Mutating a minibinder against Niemann-Pick type C2 sterol transporter 3

The target is Niemann-Pick type C2 sterol transporter 3 from Nematostella vectensis.

Target sequence: MLVPSSTKTIKYRDCGSQEGEIVGMDISPCDSEPCVLKRGTSVDGSLTFIPHEDLKRAKLSAHAIIDKLPLPLPIPSDACQGYGLSCPVDSGVKSMFKIHQAIESEFPVGNLTLKAAVTDSDTSQVVFCFEVDLEIA

Starting binder, the first baseline: PEVIFYFNGFEFEFLAEDEEEAEAAKSYLRPILAQYAKQYREERGENGEGGEDAKISENAMRWIRFNLRQYLRQYLEELEEEEEQQ

Here is the predicted structure of the unmutated complex.
């Protein structure tokens, strides 16, 4: 009942969600905040949100912020492919955006802030934007 | 053979099978590195007060090298898959 499989609802900062509203964010495995992502393992993240407009085409961007320096991350940019969204997503329908990431041995150890945003390709408005503090070990 | 790609005081080493692959890799990485160098220079300019620049610079360099290796790995794997499927 009270000790799930190390999934944690985590704190995040909204960085400009316009065409949608973030409801919550979960990371698994995660036992602390910042979540410690261990090299040699994989992590699953999910973000629950409600779009305010029909979402047909969307672009994902992500940065690792290191000592205040935002570094673009090499991730697939089509938010409608491979992240659990079935585009078009209807306005007002609670939806879940999912990421699975292997934390390979080459990942730098230490603290970072992950900043990610999904932008509606048709309106150029930000659907959601978040920052979350993480640690790699 | 080992290839050294030098850009704005930044040095990045990688392996390429021949000169054609080395040049393709450099052309693929150059705009990515240019963006990182620009962002890195701007951050140092705002903080250009000695000691902290060296520490921040080293952390940023580790992440930049990591990201470049991931970009290059994806690029070379994509090329290799295309050759094997033909």
């Amino acid at each position: 009942m009270l000790v799930p499989s190390s999934t944690k609802t985590i704190k995040y900062r909204d960085c400009g969600s316009q065409e949608g509203e973030i409801v919550g964010m979960d990371i698994s495995p995660c036992d602390s905040e910042p979540c410690v992502l261990k090299r040699g393992t994989s992590v699953d993240g999910s973000l629950t949100f409600i779009p305010h407009e029909d979402l047909k085409r969307a672009k994902l961007s992500a940065h690792a912020i290191i000592d205040k320096l935002p570094l673009p991350l090499p991730i697939p940019s089509d938010a409608c492919q491979g992240y659990g969204l079935s585009c078009p997503v209807d306005s007002g329908v609670k939806s879940m955006f999912k990421i699975h990431q292997a934390i390979e041995s080459e990942f730098p150890v230490g603290n970072l802030t992950l900043k990610a945003a999904v932008t509606d390709s048709d309106t150029s408005q930000v659907v959601f934007c978040f920052e979350v503090d993480l640690e790699i070990a | 053979p080992e290839v050294i790609f030098y850009f704005n005081g930044f040095e990045f080493e990688f392996l390429a099978e021949d000169e054609e692959e080395a040049e393709a890799a450099k052309s693929y990485l150059r705009p990515i590195l240019a963006q990182y160098a620009k962002q890195y220079r701007e951050e140092r300019g705002e903080n250009g007060e000695g000691g902290e620049d060296a520490k921040i610079s080293e952390n940023a360099m580790r992440w930049i090298r990591f990201n470049l290796r991931q970009y290059l790995r994806q690029y070379l794997e994509e090329l290799e898959e295309e050759e094997e499927q033909q």

All structures and binding effects here are computed, not measured.

1. Y40F removes the hydroxyl from binder Tyr40, a first-helix residue that grazes target Leu69. Against the target, the Y40F form is predicted to perform on a par with the baseline, which stays. Phe40 makes the same faint contact, suggesting that the hydroxyl contributes little here.

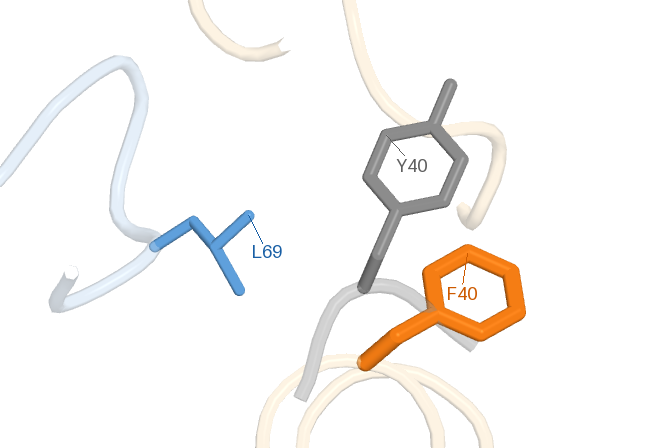
Y40F beside target Leu69, with the old side chain gray, the new one orange and target residues blue. Here and below, any dashes link polar atoms that lie close in one sampled model; the text goes by what most predictions agree on, which may be fewer bonds.

2. E43K, A60L, F66I and Y71V come together. Binder Glu43 lies against target Lys68. On the binder's second helix, Ala60 brushes target Ile66, Leu69 and Leu71, Phe66 covers target Glu106, Phe107 and Pro108, and Tyr71 meets target Pro74. Set against the baseline, this variant is a far weaker predicted binder and is dropped. No reliable pose emerges. Losing aromatic surface and placing lysine beside lysine are both plausible causes.

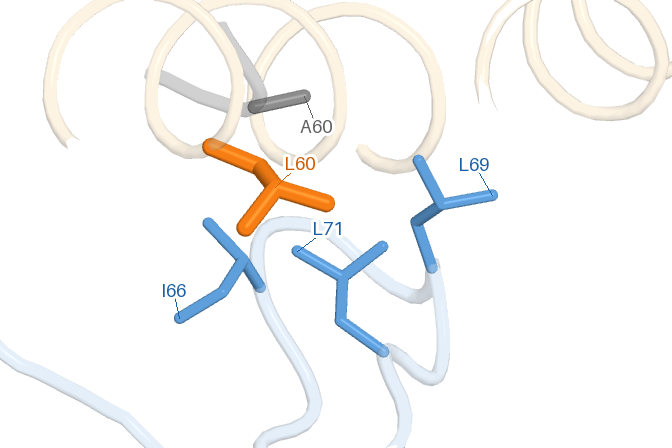
A60L near target Ile66, Leu69 and Leu71, with the variant laid onto the earlier pose.

3. S27R, A60L and Q70L alter binder Ser27, which has no steady target contact, the lightly touching Ala60, and Gln70, which rests on target Pro74. What they produce is essentially unaltered predicted binding, so the baseline stands. Binder Arg27 stays clear, Leu60 packs against target Ile66 and Leu69, Leu70 still meets target Pro74, and binder Tyr71 gains target Pro72. Leucine apparently fits at position 60, though added contact brings no net gain.

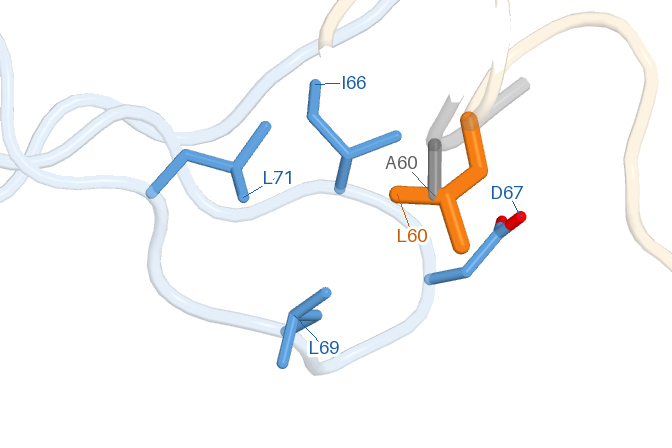
A60L among target Ile66, Asp67, Leu69 and Leu71.

4. Q39I, E43D, F66Q and Y71F change binder Gln39, which skims target Leu69 through Pro72, Glu43 beside target Lys68, Phe66 over target Glu106 to Pro108, and Tyr71 at target Pro74. The set is likely very detrimental to binding relative to the baseline and is discarded. The complex cannot be modelled confidently. Polar glutamine may be a poor substitute for the Phe66 ring, but no mutation is isolated.

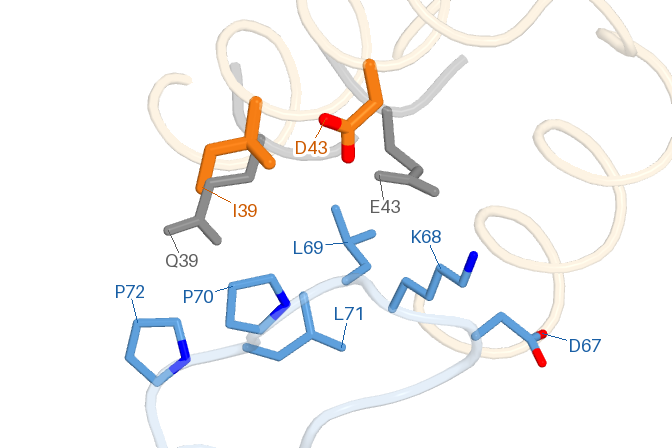
Q39I and E43D along target Asp67 to Pro72, with the variant laid onto the earlier pose.

5. I56L swaps isomers at binder Ile56, a loop residue without steady target contact. Should it be adopted, the target is expected to be held about equally tightly, so the baseline keeps isoleucine. Leu56 only just reaches target Leu69, probably too lightly to matter.

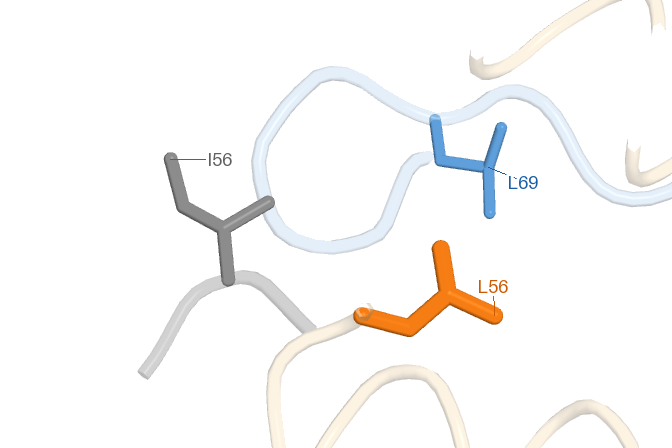
I56L near target Leu69, with the old binder laid onto the new pose.

6. Q35A, Y36W and E43I all fall on the binder's first helix. Gln35 grazes target Pro72, Tyr36 packs against target Leu71 and Pro72 while hydrogen-bonding to the latter's backbone, and Glu43 contacts target Lys68. This form is predicted to perform far better than the baseline and replaces it. Binder Ala35 loses contact, Trp36 keeps the packing without the hydrogen bond, and Ile43 settles on target Pro70. Binder Phe7 now meets target Leu69, and binder Tyr71 reaches target Pro72 and Leu73. More nonpolar surface probably suits this leucine- and proline-rich strand, though the credit belongs to the group.

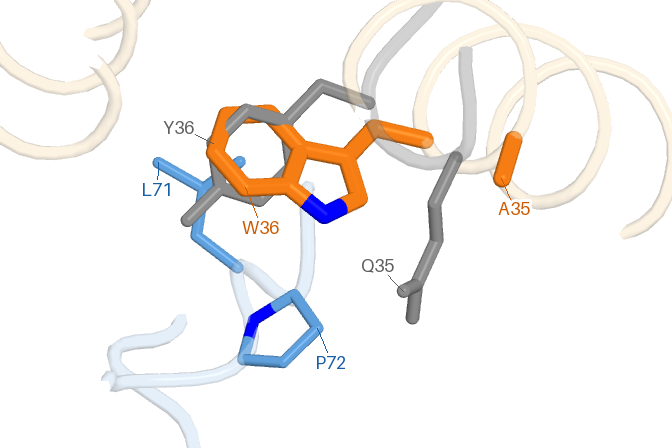
Y36W and Q35A beside target Leu71 and Pro72.

7. P31G, Y40F, I56L and N59T alter binder Pro31, which makes no steady contact, Tyr40 and Ile56, which respectively rest on and brush target Leu69, and Asn59, which packs against target Ile66. The variant is a weaker predicted binder than the baseline and is set aside. Gly31 stays out of contact, Phe40 adds target Leu71 and Leu56 presses on target Leu69, but Thr59 only skims target Ile66 and Asp67. Binder Phe7 loses target Leu69, and binder Trp63 loses target Ile136. Since Y40F and I56L were each neutral on the earlier baseline, suspicion leans toward the flexible glycine or the threonine.

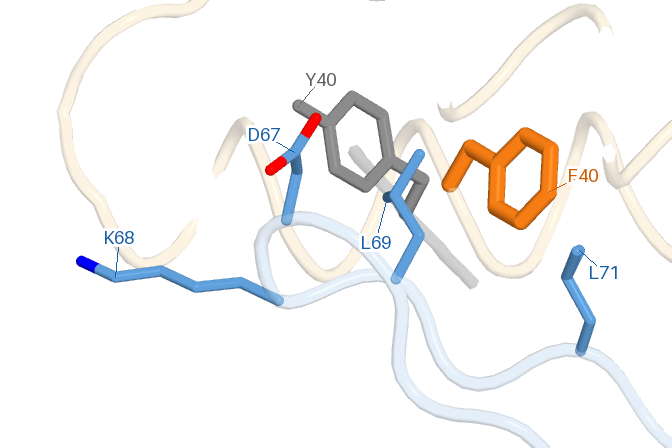
Y40F near target Asp67, Lys68, Leu69 and Leu71.

8. I56P puts proline in the binder's loop, where Ile56 lightly touches target Leu69. The result is tighter predicted binding, and this becomes the baseline. Pro56 has no steady target contact, but neighboring Ser57 now rests against target Asp67. Proline restricts the backbone, so it may help by holding the loop in a useful shape.

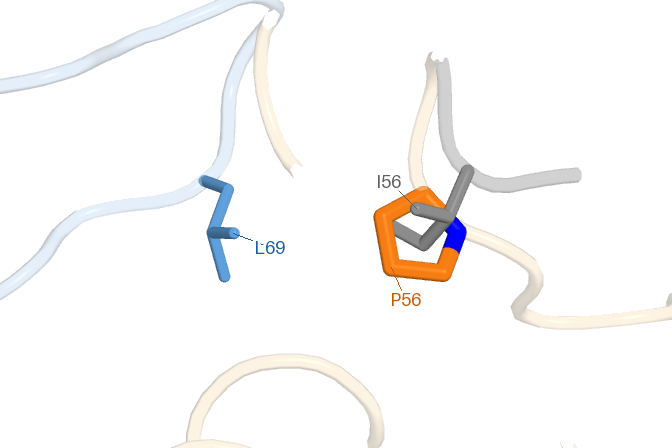
I56P near target Leu69.

9. Y71L replaces binder Tyr71, which now lies along target Pro72, Leu73 and Pro74 and hydrogen-bonds to the Pro72 backbone. The mutation is likely highly detrimental to binding, and the baseline keeps tyrosine. The new leucine barely reaches target Pro74. Elsewhere, binder Ile43 shifts from target Pro70 to Lys68, binder Ser57 leaves target Asp67, and binder Gln39 and Asn59 find new contacts. These seem unable to make up for the lost ring and hydroxyl.

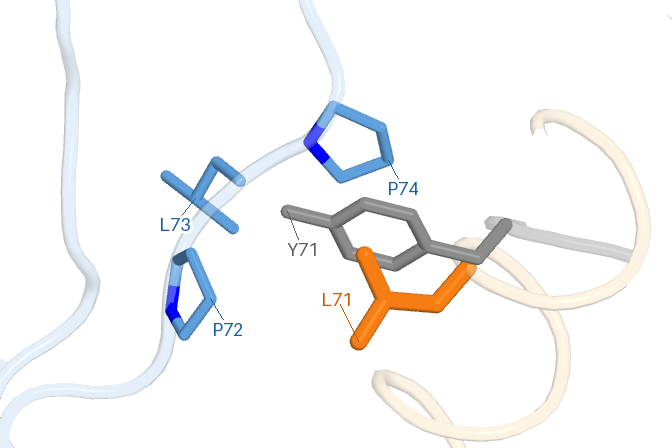
Y71L beside target Pro72, Leu73 and Pro74.

10. F7L shrinks Phe7, on the binder's first strand, where it contacts target Leu69. Should it be adopted, the target is predicted to be held far more weakly, so it is left out. Leu7 makes no steady contact. Binder Ser57 loses target Asp67 and binder Trp63 loses target Ala64, although binder Gln74 gains target Pro74. Such scattered changes suggest that the ring may also support the binder's own packing.

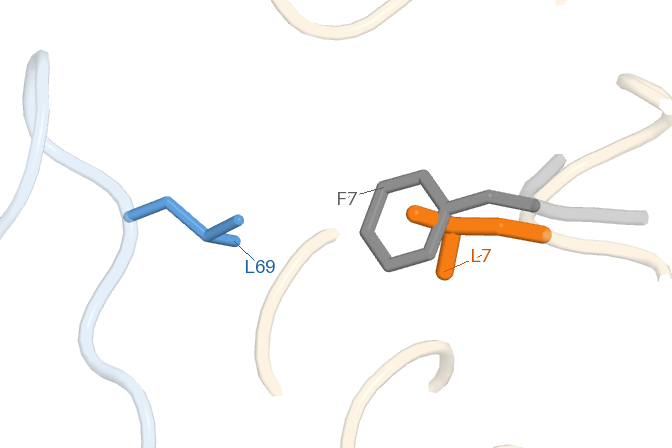
F7L near target Leu69.

11. W36Y, Q39L and W63Y change binder Trp36 on target Leu71 and Pro72, Gln39 on target Pro70, and Trp63, which nestles among target Ala64, Ile66, Pro108, Leu112 and Ile136. This form is predicted to perform far worse than the baseline and is not kept. Its placement on the target is uncertain. The starting design docked with Tyr36, so a likelier cause may be that the smaller Tyr63 underfills its hydrophobic site.

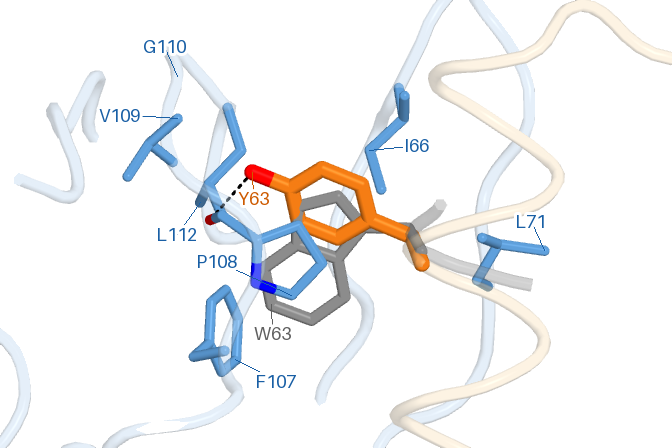
W63Y among target Ile66, Leu71, Phe107, Pro108 and Leu112.

12. N59D, A60V and Q70V act on the binder's second helix. Asn59 brushes target Ile66 and Asp67, Ala60 meets target Leu69, and Gln70 hydrogen-bonds to target Glu106. Set against the baseline, the variant is a much weaker predicted binder and is rejected. Binder Asp59 skims target Ile66 and Val109, Val60 contacts target Ile66 and Asp67, and Val70 trades the hydrogen bond for packing on target Pro74. Binder Phe7 and Ile64 lose target Leu69, and binder Tyr71 loses target Leu73. Negative charge near target Asp67 may hurt, as may valine's poor helix propensity.

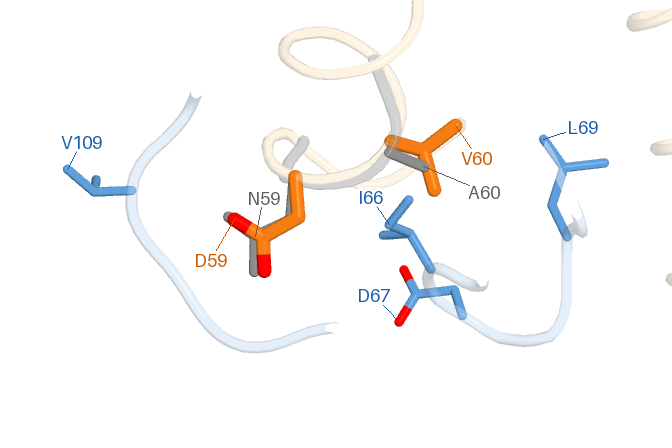
A60V and N59D near target Ile66, Asp67, Leu69 and Val109.

13. I43Y, R62W, W63Y and N67Y introduce aromatic residues at binder Ile43 on target Pro70, Arg62 on target Pro108, Trp63 in its hydrophobic site, and Asn67, which hydrogen-bonds to the target's Pro72 backbone. They produce far weaker predicted binding, and the baseline is unchanged. No convincing pose is found. W63Y again falls under suspicion, though the other new rings could simply crowd the interface.

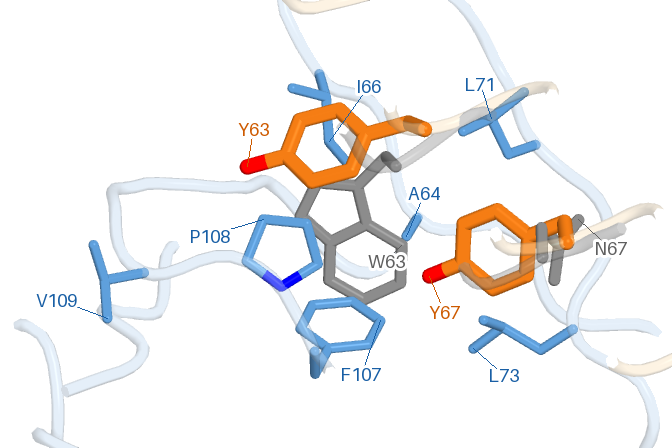
W63Y and N67Y near target Ala64, Ile66, Leu71, Leu73 and Pro108.

14. F7L, W36V, A60M and I64V alter binder Phe7 and Ala60, both on target Leu69, Trp36 on target Leu71 and Pro72, and Ile64 on target Leu69 and Leu71. The combination is likely detrimental to binding and is not carried forward. Binder Leu7 loses contact, Val36 meets target Leu69 and Leu71, Met60 holds target Leu69, and Val64 retains only target Leu71. Binder Tyr40 and Ile43 also lose or change partners. Smaller side chains probably cover the strand less well, but the contacts do not explain why the setback is milder than with F7L alone.

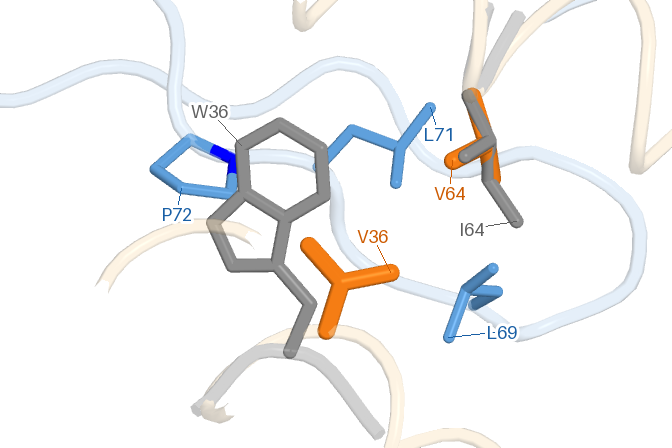
W36V and I64V beside target Leu69, Leu71 and Pro72.

15. F7L, F66T, Q70A and Y71Q replace binder Phe7 at target Leu69, Phe66 over target Glu106 to Pro108, Gln70 with its bond to target Glu106, and Tyr71 along target Pro72 to Pro74. Should they be adopted, the target is expected to be held much more weakly, so the baseline remains. There is no dependable pose. This fits the earlier results at binder positions 7 and 71, where removing either ring alone was costly.

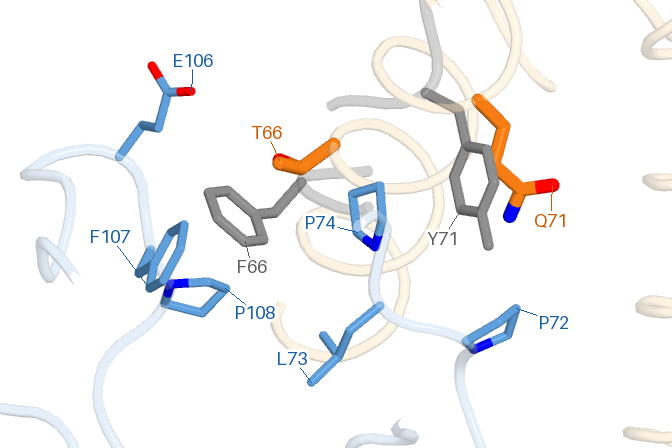
Y71Q and F66T near target Pro72 to Pro74 and Glu106 to Pro108.

16. Y40R, A60L, I64L and N67T change binder Tyr40 on target Lys68 and Leu69, Ala60 on target Leu69, Ile64 on target Leu69 and Leu71, and Asn67, bonded to the target's Pro72 backbone. This form is predicted to perform far worse than the baseline and is abandoned. Binder Leu60 packs against target Ile66, Leu69 and Leu71, but Arg40 loses contact, and Leu64 and Thr67 only graze the target. Binder Trp36 and Phe7 disengage while Tyr28 and Ile32 move in. The binder seems to sit differently, perhaps partly because arginine is repelled by target Lys68.

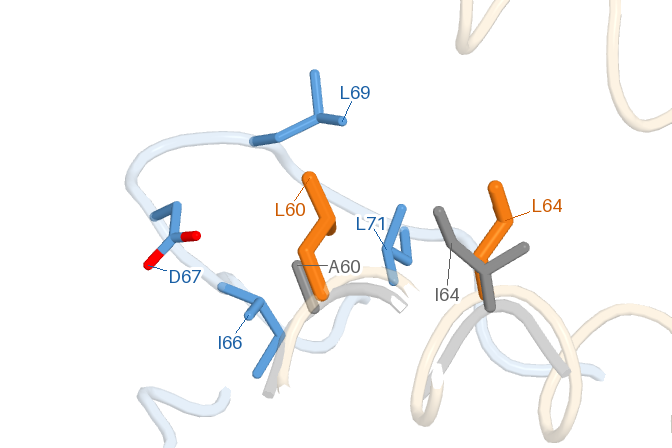
A60L and I64L near target Ile66, Asp67, Leu69 and Leu71.

17. N47D, A60L, N67I and E83K alter binder Asn47 and Glu83, neither in steady contact, Ala60 on target Leu69, and Asn67 at the target's Pro72 backbone. The variant is a stronger predicted binder than the baseline and takes its place. Binder Asp47 forms a salt bridge with target Lys68, Leu60 contacts target Ile66 and Asp67, and Ile67 exchanges the hydrogen bond for packing on target Leu71 and Leu73. Lys83 stays clear. Binder Ile43 moves from target Pro70 to Lys68 and Leu69, and binder Gln39 gains target Leu69 as Phe7 loses it. Charge pairing and nonpolar packing plausibly both help, though neither is tested alone.

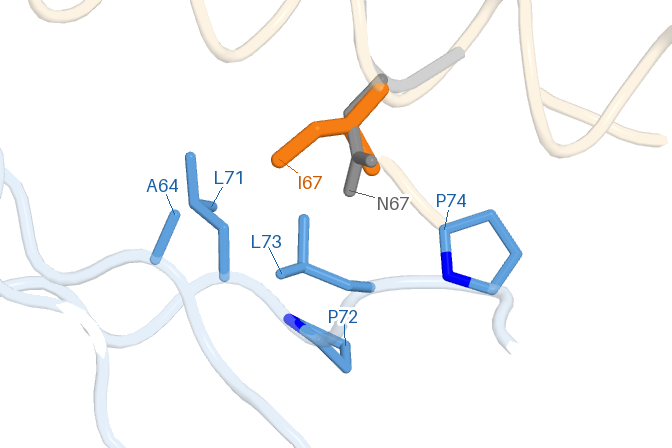
N67I near target Ala64 and Leu71 to Pro74.

The best design overall is variant 17, predicted to bind far better than the start. It carries Q35A, Y36W, E43I, N47D, I56P, A60L, N67I and E83K.

Final sequence: PEVIFYFNGFEFEFLAEDEEEAEAAKSYLRPILAAWAKQYREIRGEDGEGGEDAKPSENLMRWIRFILRQYLRQYLEELEEEKEQQ

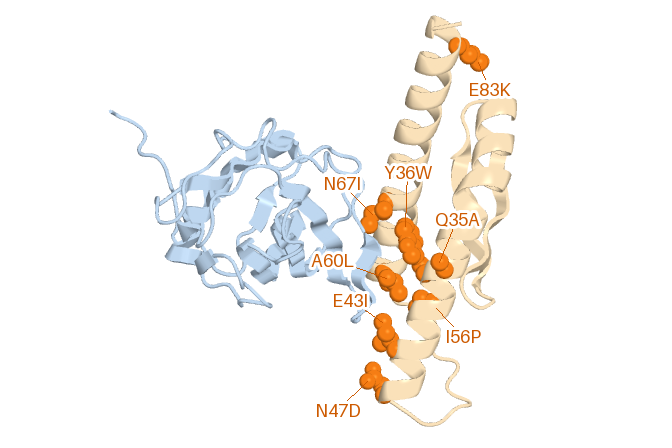
The final complex, with the target pale blue, the binder pale orange and side chains that differ from the start as orange spheres.

The predictions favor broad nonpolar coverage of the target from Ile66 to Pro74, supplied by binder Trp36, Tyr40, Ile43, Leu60, Ile64 and Ile67. Binder Tyr71 adds a ring and a hydrogen bond to the target's Pro72 backbone. Binder Trp63 fills the site around target Ile66 and Leu112, and binder Phe66 covers target Phe107 and Pro108, although neither was mutated alone. Around this core, the favored design pairs binder Asp47 with target Lys68, binder Ser57 with target Asp67, and binder Gln70 and Arg73 with target Glu106.

The predictions also favor proline at binder position 56 and phenylalanine at 7, even though neither touches the target steadily in the final model. They argue most directly against leucine at binder positions 7 and 71. More tentatively, since the evidence comes from combined mutations, they discourage shrinking binder Trp63 or Phe66 and placing like charges beside target Lys68 or Asp67.